# Side-chain replacements in a minibinder against a ChsH2 OB-fold protein

The starting design, a 65-residue minibinder with three helices and one strand, sat with its second and third helices against the target and its strand paired along a target strand. The target was a ChsH2 C-terminal OB-fold domain-containing protein from Alphaproteobacteria. All structures and effects on binding were computed rather than measured.

Target sequence: MTDFILPEASPQADATFRAGLAAGKFLIQRSTKTGEYVFYPRALSPTTGADDLEWVEASGRGTVYASTIIRRPVKFGGDINNVLVDLDEGPRMFSRIIDVDNEAVEIGMKVQAVVMTPDFGPNAKSGEPAVFFKPAE

Starting design: MEAFLRRLREDLREARRRGEPLEPVIDVFLDFARSRGLPMPVDAWEQFADALRAQGLEVEFRAAQ

Predicted starting complex, target first:
Amino acid sequence: MTDFILPEASPQADATFRAGLAAGKFLIQRSTKTGEYVFYPRALSPTTGADDLEWVEASGRGTVYASTIIRRPVKFGGDINNVLVDLDEGPRMFSRIIDVDNEAVEIGMKVQAVVMTPDFGPNAKSGEPAVFFKPAE
Amino acid sequence: MEAFLRRLREDLREARRRGEPLEPVIDVFLDFARSRGLPMPVDAWEQFADALRAQGLEVEFRAAQ
Repeated sequence: MTDFILPEASPQADATFRAGLAAGKFLIQRSTKTGEYVFYPRALSPTTGADDLEWVEASGRGTVYASTIIRRPVKFGGDINNVLVDLDEGPRMFSRIIDVDNEAVEIGMKVQAVVMTPDFGPNAKSGEPAVFFKPAE
Repeated sequence: MEAFLRRLREDLREARRRGEPLEPVIDVFLDFARSRGLPMPVDAWEQFADALRAQGLEVEFRAAQ
């Protein structure tokens, strides 16, 4: 009998990250031992295995590494883009580019993080903020 | 990340068994990933795209070389 469970991010780390978003801040972690930045929120450094992570505000600057467009009927809000963004600090994260046509999103595009509660999709109904990106400059 | 993809596949299969649209299921997973900061390596996104394509959805995917 096999039971599966979604991997838990550290509940404490997840709560800290989400509280940051509620305050309009994009928080990430950095090891006090190595100086390496870490994303997703976790209790222990992936490099040292120790509780040596501190919270810092991310610059929000990044570069599009990967892009998807999911084709969807208009009744579900139409096509959507999703991206992987390489943060200047090093970590790679998932998001969506706003304020741009989906077809204009390009690999290597410079972007800037925006913490917001969108007026579209399930996040609008839940009222939970998230990190989105917009074209830089 | 393996568990995220396993749950996605399971939920898509369940929606199909019930005759329900897949798009709302996908939106839940996308919003969860954005809201919770889940790890998203490129190979996981390739598998995400493949999971959607396996259900007949049209997905374009591009990545830096």

In the binder's second helix, Asp27 formed a salt bridge with target Arg72. Binder Leu30, Ala33, Arg34, Met40 and Trp45 gathered around target Phe94. Further along the binder, Glu58, Glu60, Arg62 and Ala64 made backbone hydrogen bonds with target Arg71, Ile69, Ser67 and Tyr65, respectively. Each trial altered the best binder so far, called the baseline, and was compared with it.

## Trial 1: p.Glu23Gln + p.Val42Leu + p.Leu52Trp

Binder Glu23 had rested against target Arg72 and Phe76, Val42 against target Tyr65, and Leu52 against target Ile70. Predicted affinity was lower after their replacement. The variant could not be placed reliably, so lost charge and added bulk both remained possible causes.

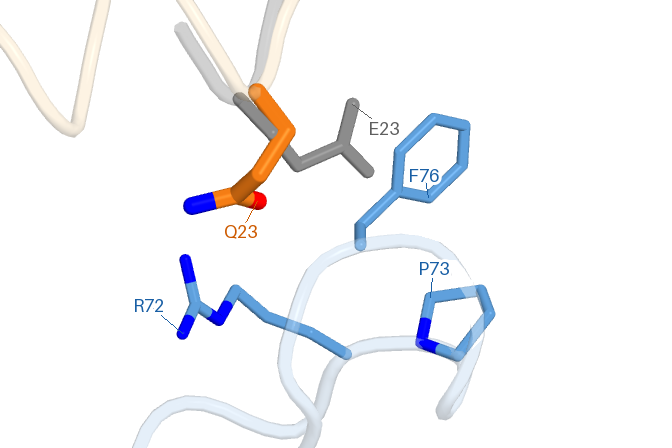
The p.Glu23Gln site with target Arg72, Pro73 and Phe76; close-ups show old side chains gray, new ones orange and target residues blue. Each close-up shows one of several predicted models, with close polar atoms joined by dashes; some don't hold up in repeat predictions, and the text doesn't count them.

## Trial 2: p.Ala33Arg + p.Glu60Asp + p.Arg62Lys

In the baseline, Ala33 touched target Phe94, Glu60 formed a salt bridge with target Arg71, and Arg62 met target Ile107 and hydrogen-bonded to the target Val105 backbone. Predicted affinity was essentially unchanged. The Val105 bond disappeared, but the other contacts survived, probably helped by both strand replacements conserving charge.

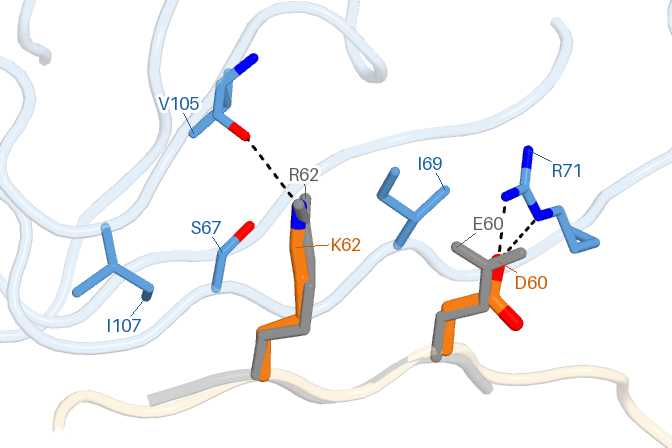
Replacements p.Arg62Lys + p.Glu60Asp with target Ser67, Ile69, Arg71, Val105 and Ile107.

## Trial 3: p.Glu23Asp + p.Leu38Arg + p.Glu60Gln

Binder Glu23 had lain against target Arg72 and Phe76, and Glu60 had paired with target Arg71, while the binder's Leu38 had no stable partner. The result was a predicted loss. With no dependable model of the complex, it could not be traced to any contact.

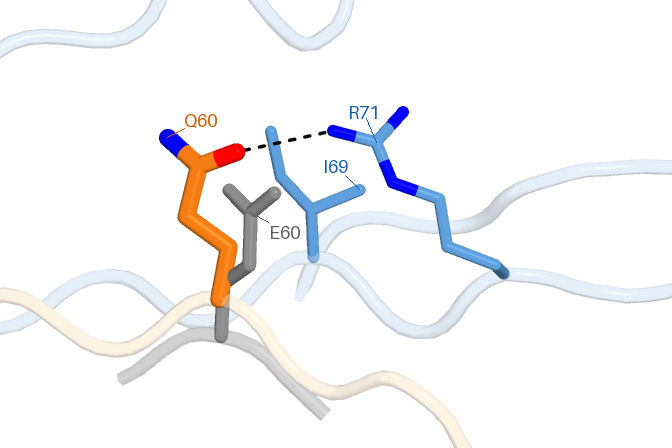
Replacement p.Glu60Gln with target Ile69 and Arg71.

## Trial 4: p.Ala33Met

Methionine replaced the small binder alanine that touched target Phe94. Predicted affinity stayed about level. Met33 met the same ring, suggesting that this helix position had room for a flexible side chain but drew little benefit from it.

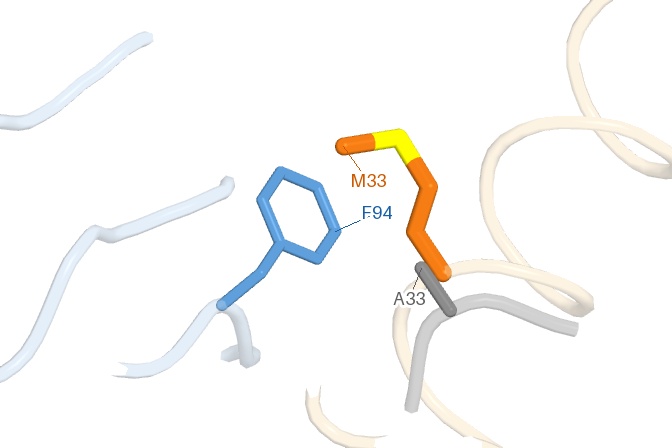
Replacement p.Ala33Met beside target Phe94.

## Trial 5: p.Leu30Ser + p.Arg34Phe + p.Pro39Glu

Binder Leu30 had contacted target Asn82 and Phe94, Arg34 target Phe94, Ser95 and Phe132, and Pro39 target Tyr40. The variant had lower predicted affinity. Its placement was uncertain, leaving disturbed packing around target Phe94 as only a conjecture.

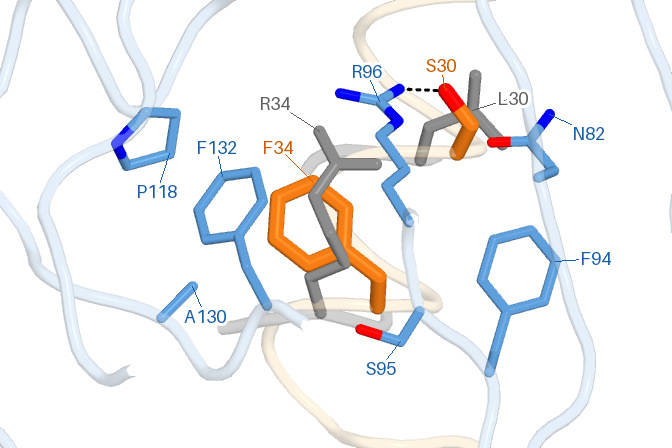
Replacements p.Arg34Phe + p.Leu30Ser with target Asn82, Phe94, Ser95 and Phe132.

## Trial 6: p.Glu10Asp + p.Val42Leu + p.Ala63Glu

The binder's Glu10 had no persistent contact, whereas Val42 touched target Tyr65 and Ala63 target Ala66. Neither a gain nor a loss was predicted. Asp10 remained unengaged, Leu42 only grazed target Tyr65 and Leu84, and Glu63 still met target Ala66. The larger side chains apparently added little useful packing.

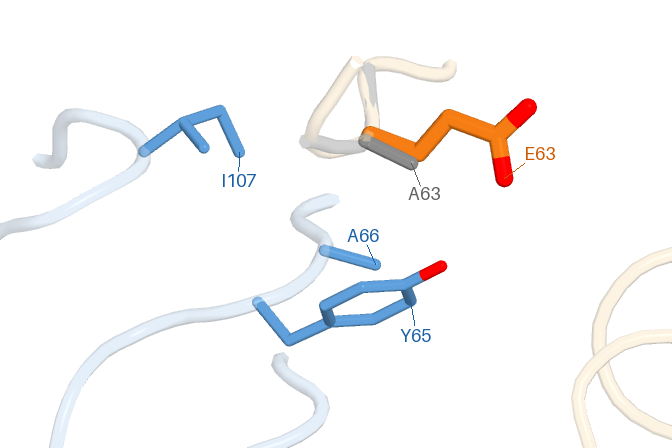
Replacement p.Ala63Glu with target Tyr65, Ala66 and Ile107.

## Trial 7: p.Met1Asp + p.Pro24Glu + p.Met40Phe

Binder Met1 had brushed target Pro7, Pro24 had rested on target Phe76, and Met40 on target Leu84 and Phe94. Predicted affinity hardly moved. Neither new acidic residue found a steady partner, while binder Phe40 kept both of methionine's, consistent with one hydrophobic side chain standing in for another.

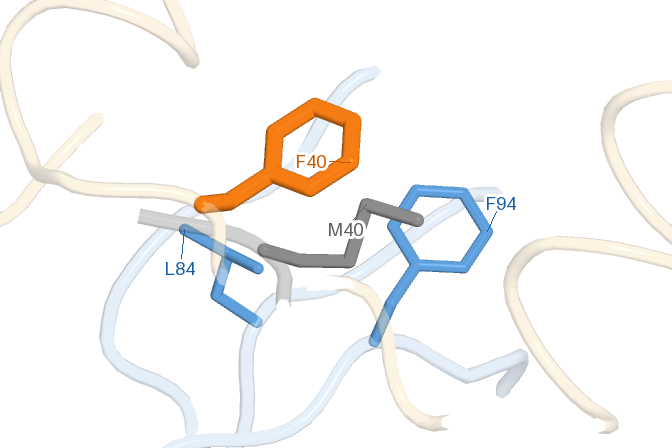
Replacement p.Met40Phe with target Leu84 and Phe94.

## Trial 8: p.Arg62Gln

Binder Arg62 had bonded to the backbones of target Ser67 and Val105 and leaned on target Ile107. Its replacement was predicted to be neutral. Gln62 lost only the Val105 bond, implying that neither this bond nor the positive charge contributed much.

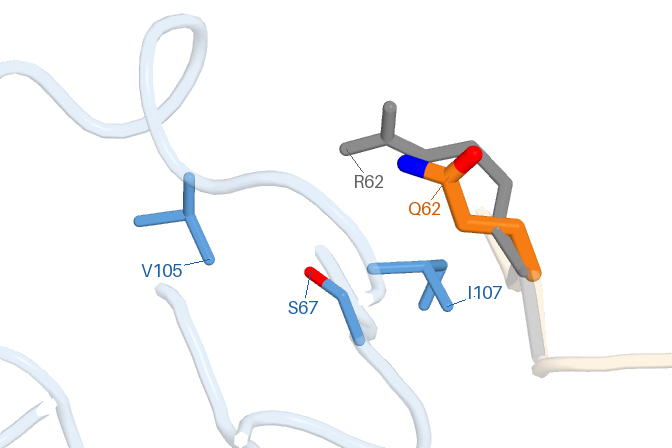
Replacement p.Arg62Gln with target Ser67, Val105 and Ile107.

## Trial 9: p.Glu58Thr

Glu58, in the loop entering the binder's strand, had lain against target Arg71 and shared a backbone hydrogen bond with it. Threonine brought a large predicted gain and was carried forward into the new baseline.

Thr58 kept both interactions, so its own contacts did not explain the gain. Nearby, binder Glu60 added packing against target Arg71 and Arg62 against target Ser67, and binder Trp45 reached target Ala66, although Ala64 lost its backbone bond to target Tyr65. Threonine branches at its β-carbon and favors extended backbones, so it may have steadied the start of the strand.

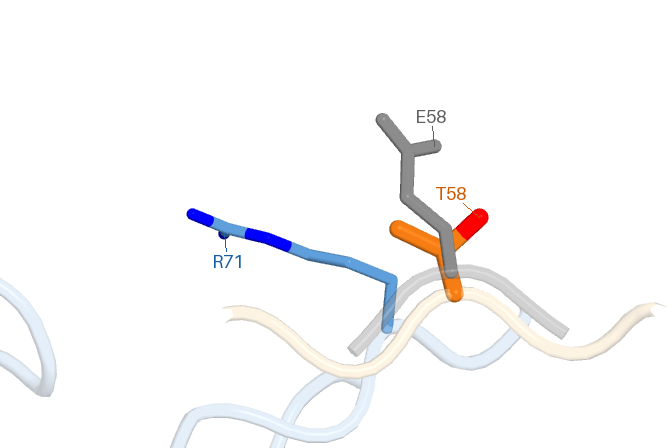
Replacement p.Glu58Thr beside target Arg71.

## Trial 10: p.Ala33Trp + p.Arg34Met + p.Glu60Asp

Binder Ala33 and Arg34 had shared target Phe94, with Arg34 also reaching target Phe132, and Glu60 had paired with target Arg71. Together the replacements lowered predicted affinity. Trp33 stayed on the ring, Met34 added target Ser95, Arg96 and Ala130, and Asp60 kept the salt bridge. However, binder Asp27 lost target Gly121 and Asp31 its bond to target Asn123, perhaps reflecting a less well seated helix.

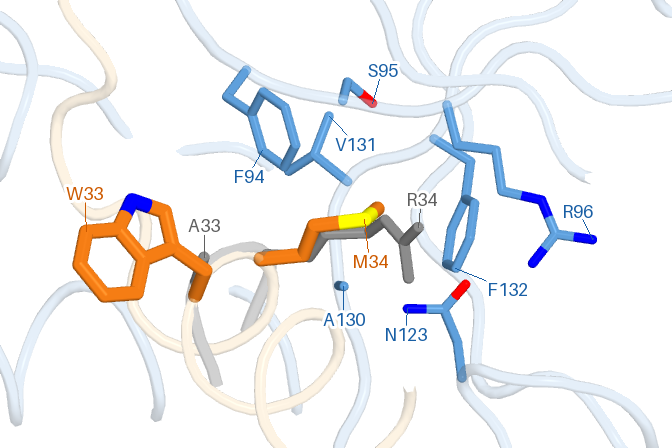
Replacements p.Arg34Met + p.Ala33Trp with target Phe94, Ser95, Arg96, Ala130 and Phe132.

## Trial 11: p.Pro39Glu

Pro39, in the loop after the binder's second helix, had rested against target Tyr40. Predicted affinity was far lower with glutamate. Yet Glu39 retained that contact, hydrogen-bonded to the tyrosine and formed a salt bridge with target Arg42. Proline's restraint on the loop may have been worth more than these polar interactions, which must compete with water.

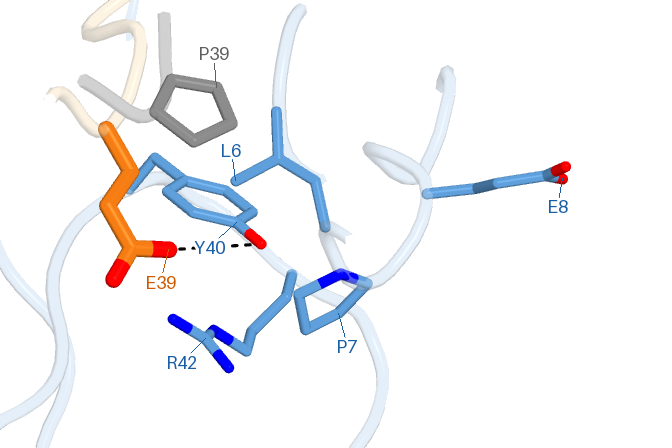
Replacement p.Pro39Glu with target Leu6, Tyr40 and Arg42.

## Trial 12: p.Asp11Glu + p.Arg34Tyr + p.Gly37Tyr

Binder Asp11 had lacked a stable partner, Arg34 had met target Phe94 and Phe132, and Gly37 had skimmed target Phe17, Phe39, Tyr40 and Pro41. A large predicted loss followed. Glu11 reached target Met1, and both tyrosines packed broadly, Tyr34 hydrogen-bonding to target Asn82 and Tyr37 to target Asp14. These richer contacts did not account for the result.

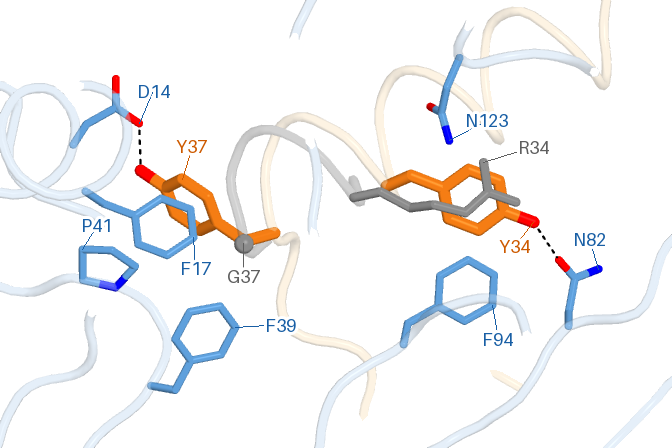
Replacements p.Arg34Tyr + p.Gly37Tyr with target Asp14, Phe17, Phe39, Asn82 and Phe94.

## Trial 13: p.Arg34Tyr + p.Ser35Gly + p.Leu57Phe

In the baseline, Arg34 lay on target Phe94 and Phe132, Ser35 touched target Glu128, and Leu57 made no lasting contact. Predicted affinity fell. Tyr34 again bonded to target Asn82, while Gly35 and Phe57 made only glancing contacts. Glycine may have loosened the helix, though its effect was not isolated.

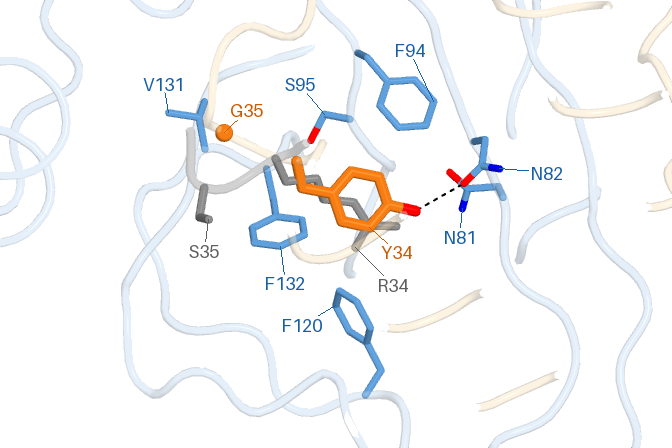
Replacements p.Arg34Tyr + p.Ser35Gly with target Asn82, Phe94, Phe120 and Phe132.

## Trial 14: p.Trp45Leu

From the binder's third helix, Trp45 had covered target Ala66, Ser67, Thr68, Leu84 and Phe94. Leucine left predicted affinity about the same and was not retained. It reached all of these except Ser67, suggesting that a smaller hydrophobic side chain sufficed for this patch.

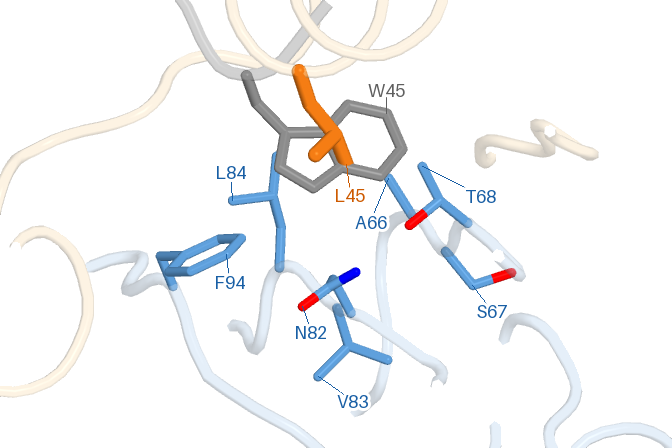
Replacement p.Trp45Leu with target Ala66, Ser67, Thr68, Leu84 and Phe94.

## Trial 15: p.Pro24Gly + p.Arg34Tyr + p.Trp45Leu

Binder Pro24 had touched target Phe76, Arg34 target Phe94 and Phe132, and Trp45 the patch around target Leu84. This combination gave a predicted loss. Gly24 no longer met the ring, Tyr34 bonded to target Asn82, and Leu45 packed as in the preceding trial. Since leucine alone had been neutral, the other replacements, or their interplay with it, seemed the likelier cause.

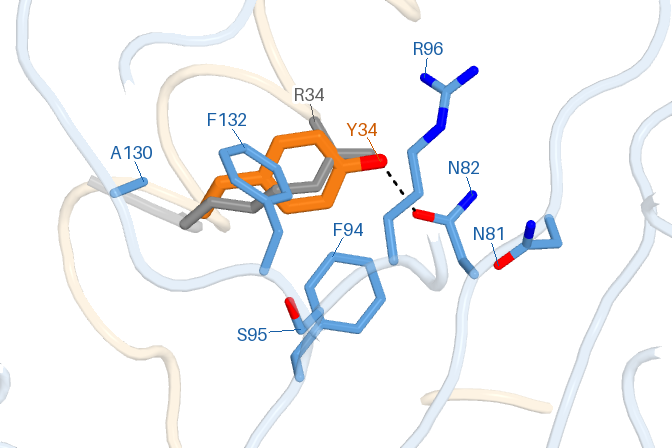
Replacement p.Arg34Tyr with target Asn82, Phe94, Ser95, Arg96 and Phe132.

## Trial 16: p.Gly37Tyr

The binder's loop residue Gly37 had lightly touched target Phe17, Phe39, Tyr40 and Pro41. With tyrosine there, predicted affinity was much lower. Tyr37 settled against both phenylalanines, but binder Asp27 lost target Gly121, Leu30 lost target Phe94, and Asp31 lost its bond to target Asn123. In this setting, accommodating the ring may have cost more than its aromatic packing returned.

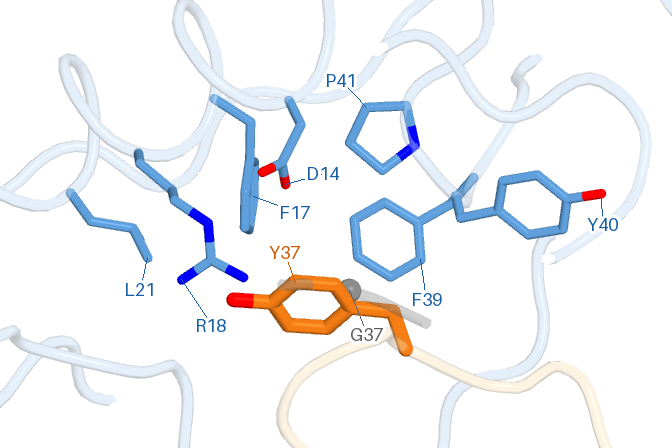
Replacement p.Gly37Tyr with target Phe17, Phe39, Tyr40 and Pro41.

## Trial 17: p.Glu60Leu

Binder Glu60 had made a backbone bond with target Ile69 and a salt bridge with target Arg71. Leucine produced a large predicted loss. It kept the backbone bond and packed against the isoleucine, but with the rest of the binder unchanged, this hydrophobic contact apparently did not repay the missing salt bridge.

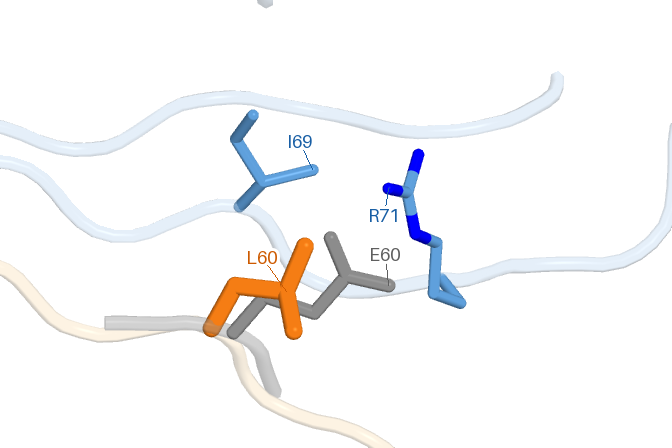
Replacement p.Glu60Leu with target Ile69 and Arg71.

## Trial 18: p.Leu30Thr + p.Ser35Ile + p.Val42Leu

Binder Leu30 had contacted target Phe94, Ser35 target Glu128, and Val42 target Tyr65 and Leu84. Predicted affinity dropped sharply. No trustworthy arrangement of the complex emerged. Two new β-branched residues might have strained the second helix, but there were no contacts to test that reading.

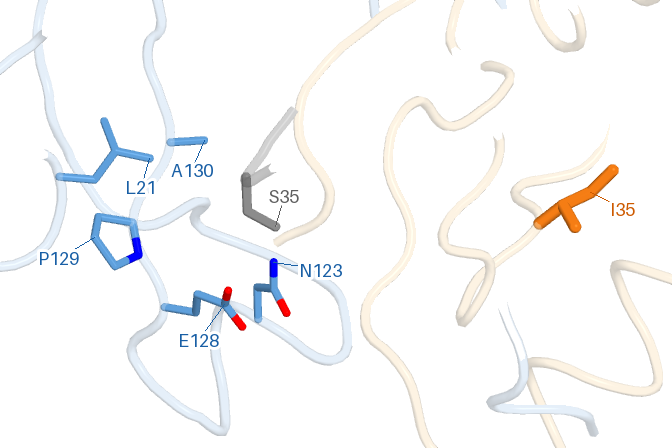
Replacement p.Ser35Ile, overlaid on the baseline pose, with target Leu21, Asn123, Glu128 and Ala130.

## Trial 19: p.Gly37Tyr + p.Trp45Leu + p.Glu60Leu

Binder Gly37 had grazed the aromatic patch around target Phe17 and Phe39, Trp45 had covered target Ala66 to Thr68, Leu84 and Phe94, and Glu60 had paired with target Arg71. Predicted affinity was far higher, and the variant became the baseline.

The binder shifted on the target. Tyr37 lay against target Phe17 and Phe39, Leu45 kept all of tryptophan's partners except target Phe94, and Leu60 packed against target Ile69 while preserving the backbone bond. Binder Arg34 also gained a hydrogen bond to target Asn123.

Singly, two of these replacements had given large predicted losses and the third no change, so their effects were not additive. Tyr37 and Leu60 had the same partners as when tried alone. One interpretation was that the smaller residue at binder position 45 permitted a pose in which both hydrophobic contacts formed with less strain.

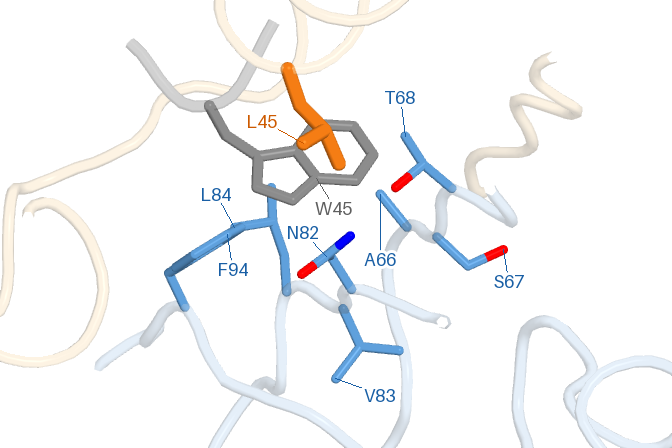
Replacement p.Trp45Leu with target Ala66, Ser67, Thr68, Leu84 and Phe94.

## The design carrying p.Gly37Tyr + p.Trp45Leu + p.Glu58Thr + p.Glu60Leu

The best design overall combined the replacements of trials 9 and 19. Its predicted affinity was far higher than that of the starting design, and its interface was modelled with confidence.

Final design: MEAFLRRLREDLREARRRGEPLEPVIDVFLDFARSRYLPMPVDALEQFADALRAQGLTVLFRAAQ

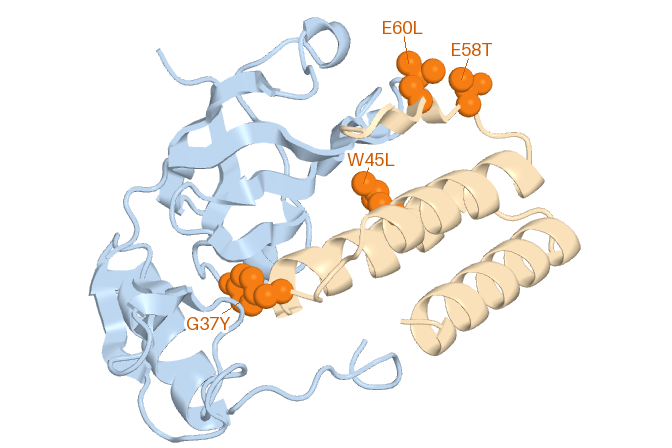
The final complex, with the target pale blue, the binder pale orange and side chains differing from the start as orange spheres.

The predictions favored a binder that paired its backbone with target Tyr65, Ser67, Ile69 and Arg71, with threonine rather than glutamate at binder position 58. Binder position 62 needed no charge, accepting glutamine as well as lysine. Hydrophobic side chains at binder positions 40, 42 and 45 covered the surface around target Leu84, and binder Asp27, never varied, supplied a salt bridge to target Arg72. Tyrosine at binder position 37 and leucine at 60 were favored only together and alongside Leu45; otherwise, glycine at 37 and an acidic residue facing target Arg71 were preferred.

The predictions also favored keeping binder Pro39 against target Tyr40 and binder Arg34 against target Phe94 and Phe132. Every variant that replaced binder Glu23, Leu30 or Arg34 had lower predicted affinity, although none of these positions was tested alone. The changes to avoid were glutamate in place of that loop proline, Tyr37 or Leu60 in isolation and, more tentatively, an aromatic ring at binder position 34, even where these added contacts.